User: What chemical problem does this site on mycothiol acetyltransferase from Microbacteriaceae pose?

Advisor: A binder must satisfy a strand's backbone hydrogen-bonding groups and cover a partly hydrophobic helix bordered by charges of both signs. Every structure and binding outcome here comes from computation rather than measurement.

User: The target is: MTASAAPQTLVIRIAMADDYDLAGQVTEEAYSSSYSELSPAYLRSLRDVATRVESGDVWVAEDAAGAIIGTVWVPRPGERLSELALEGELDFRQLAVAPSARGRGIGEALTRHVIALAVERGIERVVMNSGPEMVGAHALYAKLGFRRLPEREHRIEVEPGRFLDLLAFGLDL

The starting 80-residue minibinder is: MTRVTLPMEPGREDINFIETLLRYFGENPRGLPIYVRVLARLVEEDPANYEAIVAAAEEFVAPDHARRLLAALEEELRRR

Predicted structure:
């Protein structure tokens, strides 16, 4: 095997219809490998990029070979994906990196892309909820200057009788 | 569409981010105070980022706007 240390160009762009199935698969694989006991209904929702693009932009990270290896869901200007985002804030959801592509800076590239969009839009704070099992993402958020927002953390019922404690993070711009 | 060079060495992530910020500012030069705050933080973390910012401004931002951005950045750095 020939190893390469050469820099590679990653393209971050809005998903097109031909990307939806692959982006959904990446999202599902990333979440199922990181979380224990996700419900089938939740997993199906993670795959459903076509529905997400109705109320926001799904961005994909494409490697030099044209493979979709990461994705993130971002609101359009002036909108929000959830009630977490207050006025002057931008939320994002379902940041995912293909398990086979982890450790290459893809998640950081996608998160910095969201931050750059927020700066361009004049946003005061970037916010998100994250599940407690996403410890790798938490380290990335801390590296990028995000801080916990304990006052916005809450418990959600992900299926009847099963609850998940959502963490909240924010980055003041 | 954004093109990002995957980081193989320390500091490449900052350069990619700086280039993205300056491309956006060059395309729509408004919101200067927010850009300056974010860029100033990057310089505080690593002084070498100042040269990367100058290079990106010269490459992606029209001269008048680049001068205003860099002057505002220098003033902000003096306040810190």
């Amino acid at each position: 095997m020939t190893a390469s240390a050469a820099p590679q160009t990653l393209v971050i762009r809005i998903a097109m219809a031909d990307d939806y199935d692959l982006a959904g698969q990446v999202t599902e694989e990333a979440y199922s490998s990181s979380y224990s006991e996700l419900s089938p209904a939740y997993l199906r929702s993670l795959r459903d990029v076509a529905t997400r693009v109705e109320s926001g932009d799904v961005w994909v990270a494409e490697d030099a070979a044209g493979a979709i290896i990461g994705t993130v869901w971002v609101p359009r200007p002036g909108e929000r994906l959830s009630e977490l985002a207050l006025e002057g804030e931008l939320d994002f959801r379902q940041l995912a990196v293909a398990p086979s592509a982890r450790g290459r800076g893809i998640g950081e590239a996608l998160t910095r892309h969201v931050i750059a969009l927020a700066v361009e839009r004049g946003i005061e704070r970037v916010v998100m909820n994250s599940g407690p099992e996403m410890v790798g993402a938490h380290a990335l958020y801390a590296k990028l200057g995000f801080r916990r927002l304990p006052e916005r953390e809450h418990r959600i019922e992900v299926e009847p009788g099963r609850f998940l404690d959502l963490l909240a993070f924010g980055l003041d711009l | 569409m954004t093109r990002v060079t995957l980081p193989m060495e320390p500091g490449r992530e900052d350069i990619n981010f700086i280039e993205t910020l300056l491309r956006y500012f060059g395309e729509n030069p408004r919101g200067l105070p927010i850009y300056v705050r974010v860029l100033a933080r990057l310089v505080e973390e690593d002084p070498a980022n100042y040269e990367a910012i100058v290079a990106a401004a010269e490459e992606f931002v029209a001269p008048d706007h680049a001068r205003r951005l860099l002057a505002a950045l220098e003033e902000e750095l003096r306040r810190r």

Binder Arg3 touches target Thr9, Phe17 covers target Arg112, Ile115 and Ala116, and Arg37 hydrogen-bonds to target Leu173's backbone. How does predicted affinity change with p.Arg3Leu, p.Phe17Ala and p.Arg37Lys?

Advisor: It falls sharply, and no reliable pose emerges. Losing the ring plausibly uncovers a hydrophobic patch, though the other swaps may contribute. The start remains the incumbent, the best design so far.

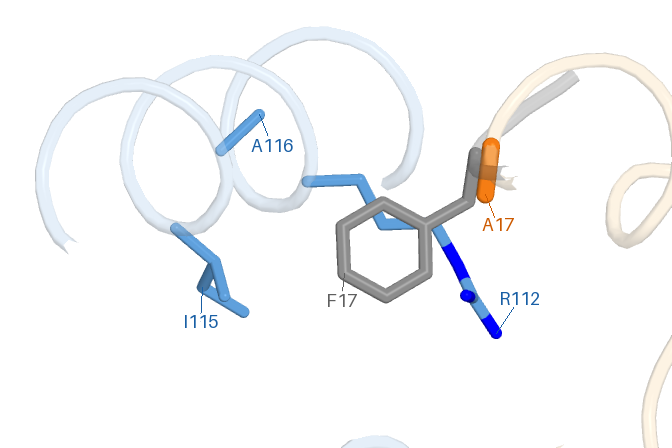
Swap p.Phe17Ala, overlaid on the earlier pose near target Arg112, Ile115 and Ala116, with the old side chain gray, the new orange and the target blue. The close-ups each come from a single predicted structure, whose polar contacts are dashed; the description keeps to bonds found in a majority of the models.

User: Binder Asp14 forms a salt bridge with target Arg112, Leu21 touches target Ala116 and Val119, and Tyr35 meets that same valine. Do p.Asp14Asn, p.Leu21Ile and p.Tyr35Phe damage binding?

Advisor: They do; predicted binding suffers badly, with no credible complex. Neutralizing the aspartate or branching residue 21 nearer its backbone could be responsible.

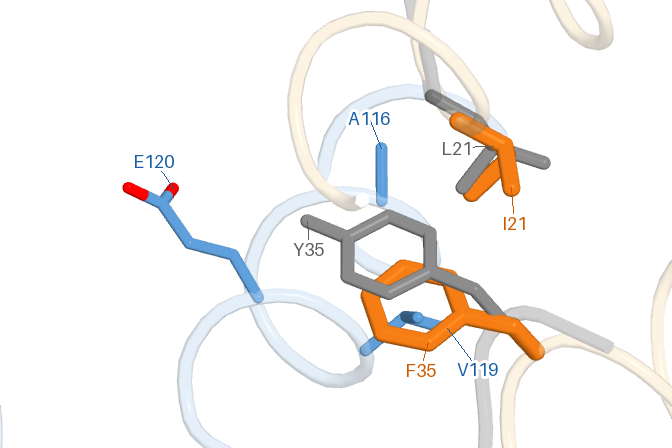
Swaps p.Leu21Ile and p.Tyr35Phe beside target Ala116, Val119 and Glu120.

User: Binder Glu13 pairs with target Lys143 but lies against like-charged Glu108, while binder Ile34 touches target Val119 and Gly122. Do p.Glu13Arg and p.Ile34Thr weaken or strengthen binding?

Advisor: They strengthen predicted binding, and both carry forward. Binder Arg13 forms a salt bridge with target Glu108, and its backbone hydrogen-bonds to target Arg112. Thr34 keeps only the valine contact. Relieving the repulsion between acids may outweigh placing a positive charge near target Lys143.

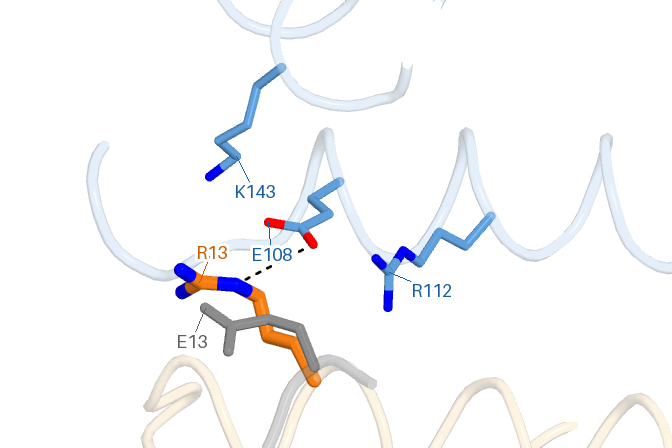
Swap p.Glu13Arg among target Glu108, Arg112 and Lys143.

User: Binder Leu21 rests on target Ala116 and Val119, and Arg37 bonds to target Leu173. Rank p.Leu21Lys with p.Arg37Asn against the incumbent.

Advisor: The incumbent is predicted to bind far more strongly; the variant cannot be placed confidently. Lysine probably suits that nonpolar patch poorly, and asparagine may lack arginine's reach.

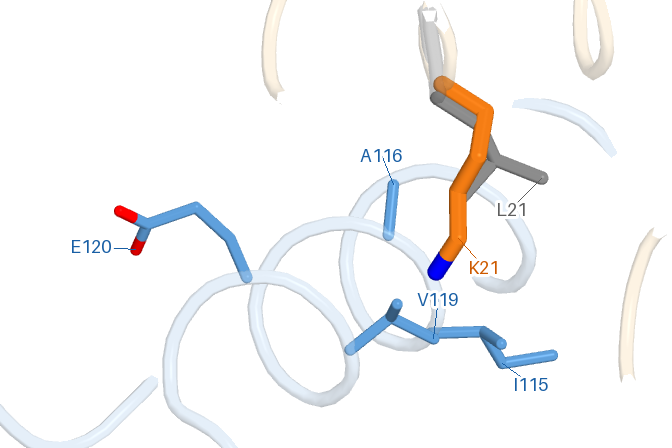
Swap p.Leu21Lys, overlaid on the earlier pose near target Ile115, Ala116, Val119 and Glu120.

User: Binder Thr2 hydrogen-bonds to target Ile12 and His113, and Tyr35 touches target Val119. Describe the effect of p.Thr2Arg and p.Tyr35Phe.

Advisor: Predicted affinity rises greatly, making this the incumbent. Arg2 meets target Trp59 and forms a salt bridge with Glu120, while Phe35 covers target Val119 and Glu120. The pose shifts and the strand pairing slides: binder Val4 now bonds to target Ile12, and Leu6 to target Leu10. This new alignment may underlie the gain. The phenylalanine swap also appeared in a losing variant, so its companions evidently matter.

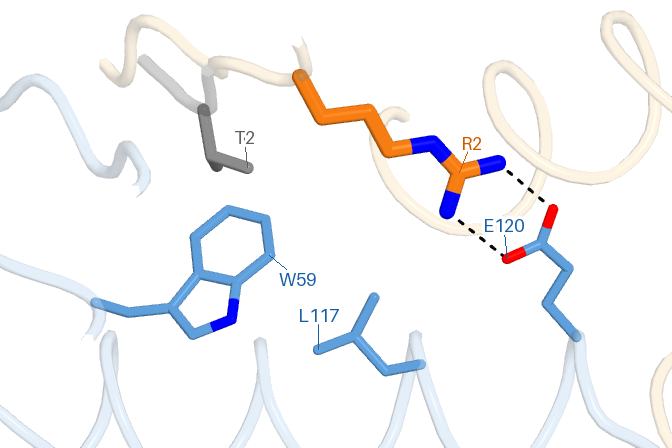
Swap p.Thr2Arg near target Trp59, Leu117 and Glu120, with the earlier binder overlaid on the variant's pose.

User: Binder Glu9 grazes target Pro7, and Arg37 bonds to target Leu173. Assess whether p.Glu9Pro and p.Arg37Lys damage binding.

Advisor: They do; modelled binding suffers severely, leaving no dependable pose. Proline may constrain the loop, and lysine keeps arginine's charge without its hydrogen-bonding geometry.

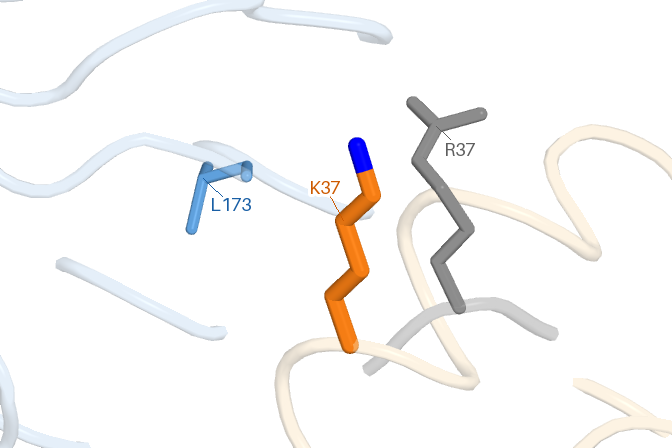
Swap p.Arg37Lys beside target Leu173.

User: Binder Val4 touches target Ile12 and His113, binder Arg13 pairs with target Glu108 near Lys143, and Gly31 has no lasting partner. Do p.Val4Ile, p.Arg13Gln and p.Gly31Asn weaken or strengthen binding?

Advisor: They strengthen it in the prediction, and all are kept. Ile4 retains the backbone bond to target Ile12, and Gln13 lies against target Glu108. From its loop, Asn31 bonds to target Glu120's backbone and touches Gly122. That added anchor may help, as may a neutral residue between opposite charges, but neither is isolated.

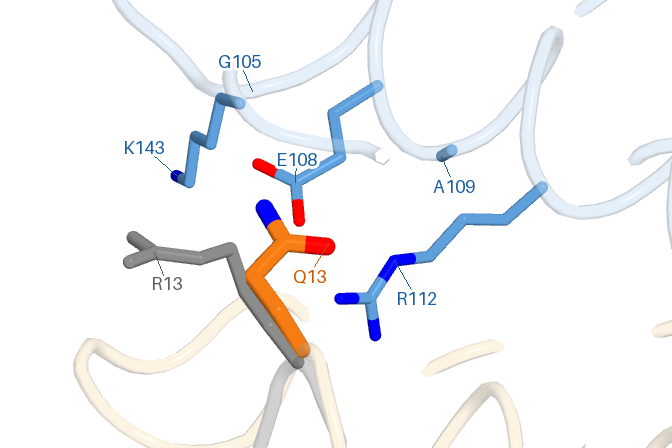
Swap p.Arg13Gln near target Glu108, Arg112 and Lys143.

User: Binder Gln13 contacts target Glu108 and Arg112, while Arg37 both bonds to and leans on target Leu173. Which binds more strongly, the incumbent or p.Gln13Ala with p.Arg37Gly?

Advisor: The incumbent, by a wide predicted margin. Ala13 hardly reaches the target, Gly37 disengages, and binder Val38 loses target Val119 and Leu173. Shortening these side chains likely loosens both binder helices' hold.

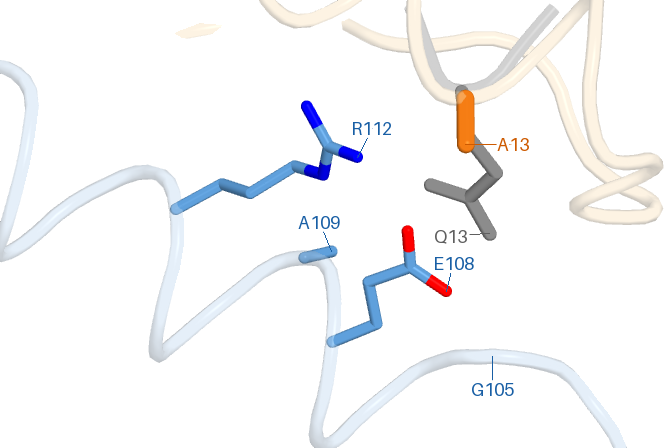
Swap p.Gln13Ala near target Gly105, Glu108, Ala109 and Arg112.

User: Binder Arg3 lies against target Val11 and Arg13, Thr5 skims the target strand, and Asn31 bonds to target Glu120. What happens with p.Arg3Phe, p.Thr5Ile and p.Asn31Ser?

Advisor: Predicted affinity falls. Phe3 keeps the same neighbours without charge repulsion and Ile5 stays peripheral, but Ser31 loses the hydrogen bond, perhaps being too short. Binder Phe25 also replaces Tyr24 against target Ala116 and Leu117, so the cost may be shared.

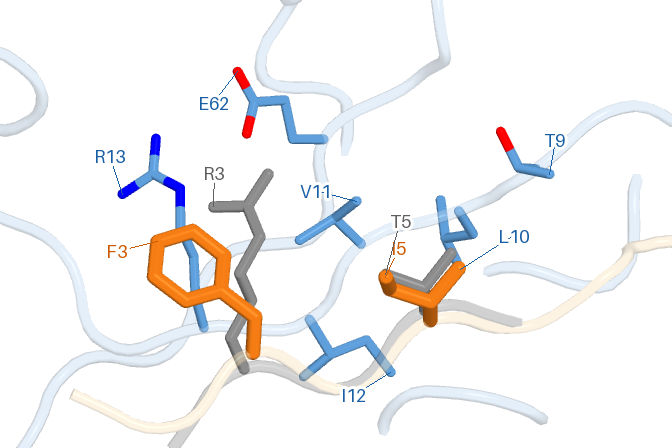
Swaps p.Arg3Phe and p.Thr5Ile along target Thr9 through Arg13.

User: Binder Arg2 now only brushes target Trp59 and the strand, while Arg41 hydrogen-bonds to target Asp172's backbone. Do p.Arg2Val and p.Arg41Thr harm binding?

Advisor: They do; predicted binding suffers heavily. The pose shifts, with Val2 pairing with target Ile14 and Thr41 touching target Lys143, while binder Phe17 leaves target Ala116. The added strand bond apparently cannot compensate for the lost anchor and disturbed packing.

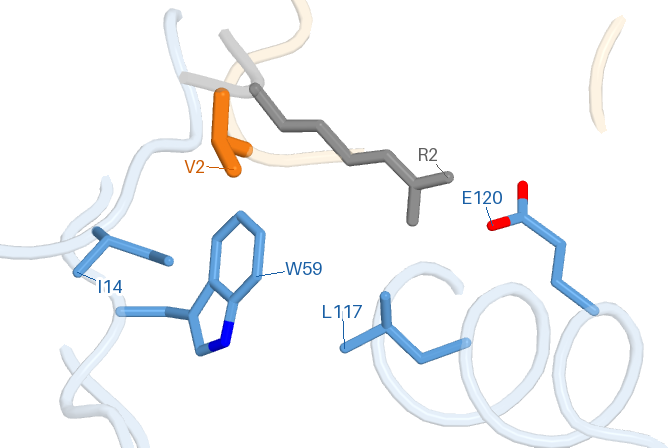
Swap p.Arg2Val near target Ile14, Trp59, Leu117 and Glu120.

User: Binder Leu6 pairs with target Leu10 and touches Ile12, while Asn31 contacts target Glu120 and Gly122. Do p.Leu6Arg and p.Asn31Asp weaken or strengthen binding?

Advisor: They greatly weaken computed binding. Arg6 keeps the backbone pairing but loses the hydrophobic contact, and Asp31 loses its hydrogen bond. Charge probably suits neither spot, and aspartate lacks the side-chain donor needed to bond with a backbone carbonyl.

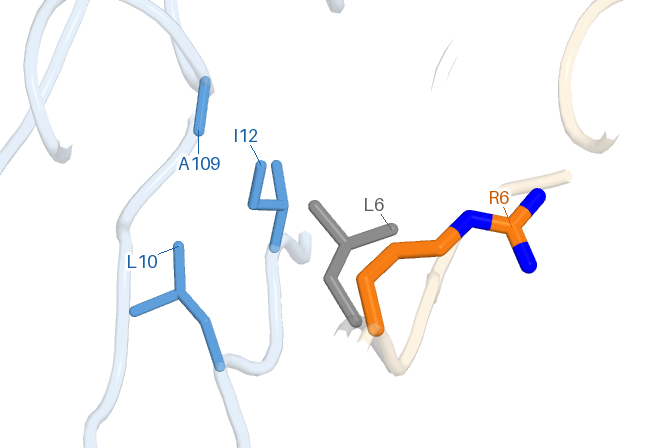
Swap p.Leu6Arg beside target Leu10, Ile12 and Ala109.

User: Binder Tyr24 hydrogen-bonds to target His113 and covers Ala116, Leu117 and Glu120; binder Arg41 bonds to target Asp172. Rank p.Tyr24Gln with p.Arg41Glu against the incumbent.

Advisor: The incumbent is expected to bind much more strongly. Gln24 bonds to target Ala116's backbone but loses His113 and Leu117, and Glu41 finds no stable partner. Losing the broad ring and putting an acid near target Asp172 could both hurt.

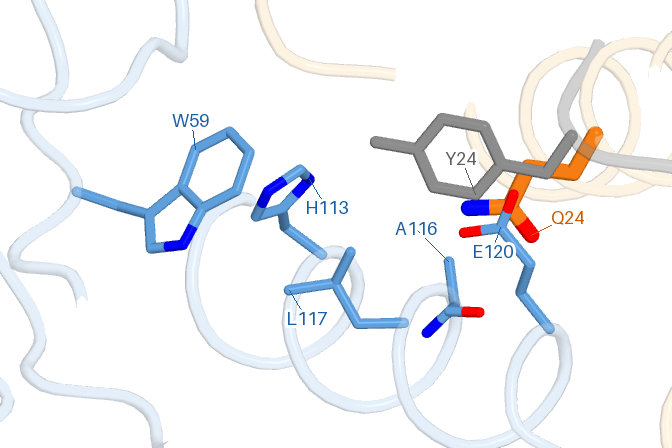
Swap p.Tyr24Gln near target His113, Ala116, Leu117 and Glu120.

User: Binder Arg3 touches target Val11 and Arg13, Leu6 meets target Ile12, and Leu21 covers target Ala116 and Val119. Describe the change with p.Arg3Trp, p.Leu6Phe and p.Leu21Phe.

Advisor: Predicted affinity drops steeply, with no trustworthy pose to inspect. Aromatic rings may overcrowd the spaces that the leucines fill.

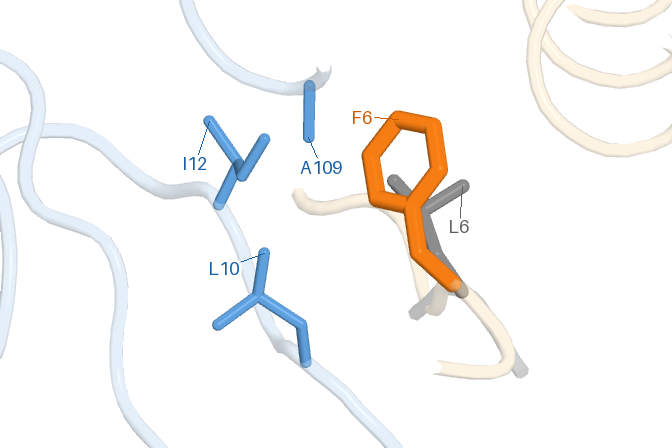
Swap p.Leu6Phe beside target Leu10, Ile12 and Ala109.

User: Binder Thr5 skims target Thr9 through Val11, and Phe35 covers target Val119 and Glu120. Do p.Thr5Leu and p.Phe35Trp damage binding?

Advisor: They do; predicted binding suffers greatly. Leu5 settles against target Thr9 and Trp35 keeps the same partners, while binder Val38 loses target Leu173. The larger ring may disturb nearby packing, but these contacts hardly explain so large a drop.

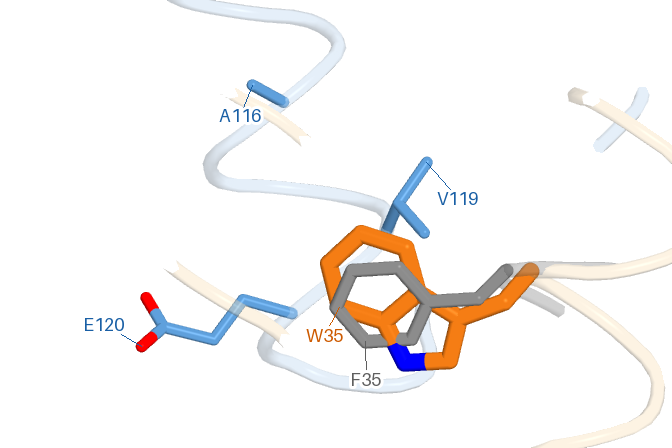
Swap p.Phe35Trp beside target Ala116, Val119 and Glu120.

User: Binder Pro7 grazes target Gln8, Thr34 touches target Val119, and Arg41 bonds to target Asp172. Do p.Pro7Gln, p.Thr34Phe and p.Arg41Asn weaken or strengthen binding?

Advisor: They sharply weaken modelled binding. Gln7 stays marginal, Phe34 moves to target Leu173, and Asn41 disengages. Binder Leu21 and Tyr24 also lose contacts, suggesting that the added bulk or missing arginine unsettles the neighbouring helix.

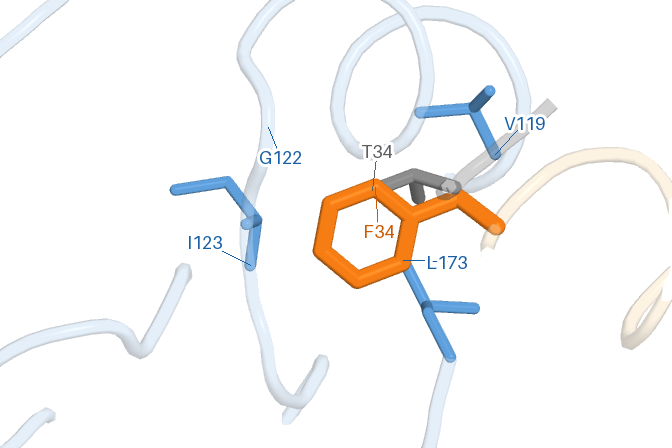
Swap p.Thr34Phe near target Val119, Gly122, Ile123 and Leu173.

User: Which design is best overall?

Advisor: The one carrying p.Thr2Arg, p.Val4Ile, p.Glu13Gln, p.Gly31Asn, p.Ile34Thr and p.Tyr35Phe has a confidently modelled interface and is predicted to bind far better than the start.

Its sequence is: MRRITLPMEPGRQDINFIETLLRYFGENPRNLPTFVRVLARLVEEDPANYEAIVAAAEEFVAPDHARRLLAALEEELRRR

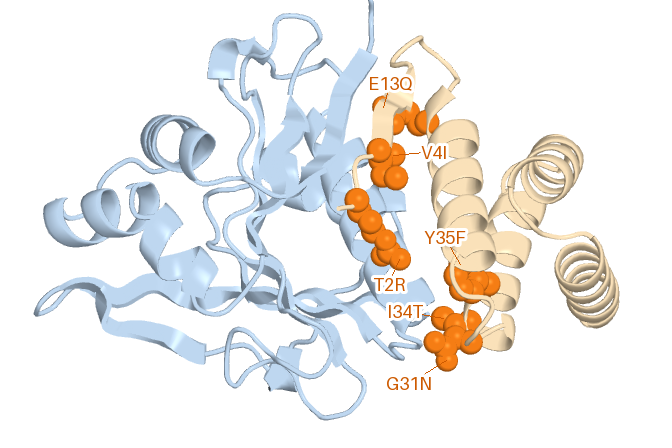
The whole final complex, with the target pale blue, the binder pale orange and side chains differing from the start as orange spheres.

User: What does this target want from a binder?

Advisor: The predictions favor backbone pairing of binder Ile4, Leu6 and Met8 with target Ile12, Leu10 and Gln8. Over the target helix around Ala116 and Val119, they favor hydrophobic cover from binder Phe17, Leu21, Tyr24, Phe35 and Val38, beside a compact Thr34. Polar binder residues line the rim: Gln13 by target Glu108, Asp14 pairing with target Arg112, and Asn31, Arg37 and Arg41 bonding to the target backbone at Glu120, Leu173 and Asp172, respectively.

They disfavor charge or aromatic bulk at binder positions 6 and 21, removing the rings at 17 and 24, bulkier residues at 34 and 35, and replacing the donors at 31, 37 and 41. Because the swaps always come in groups, each individual preference remains an inference.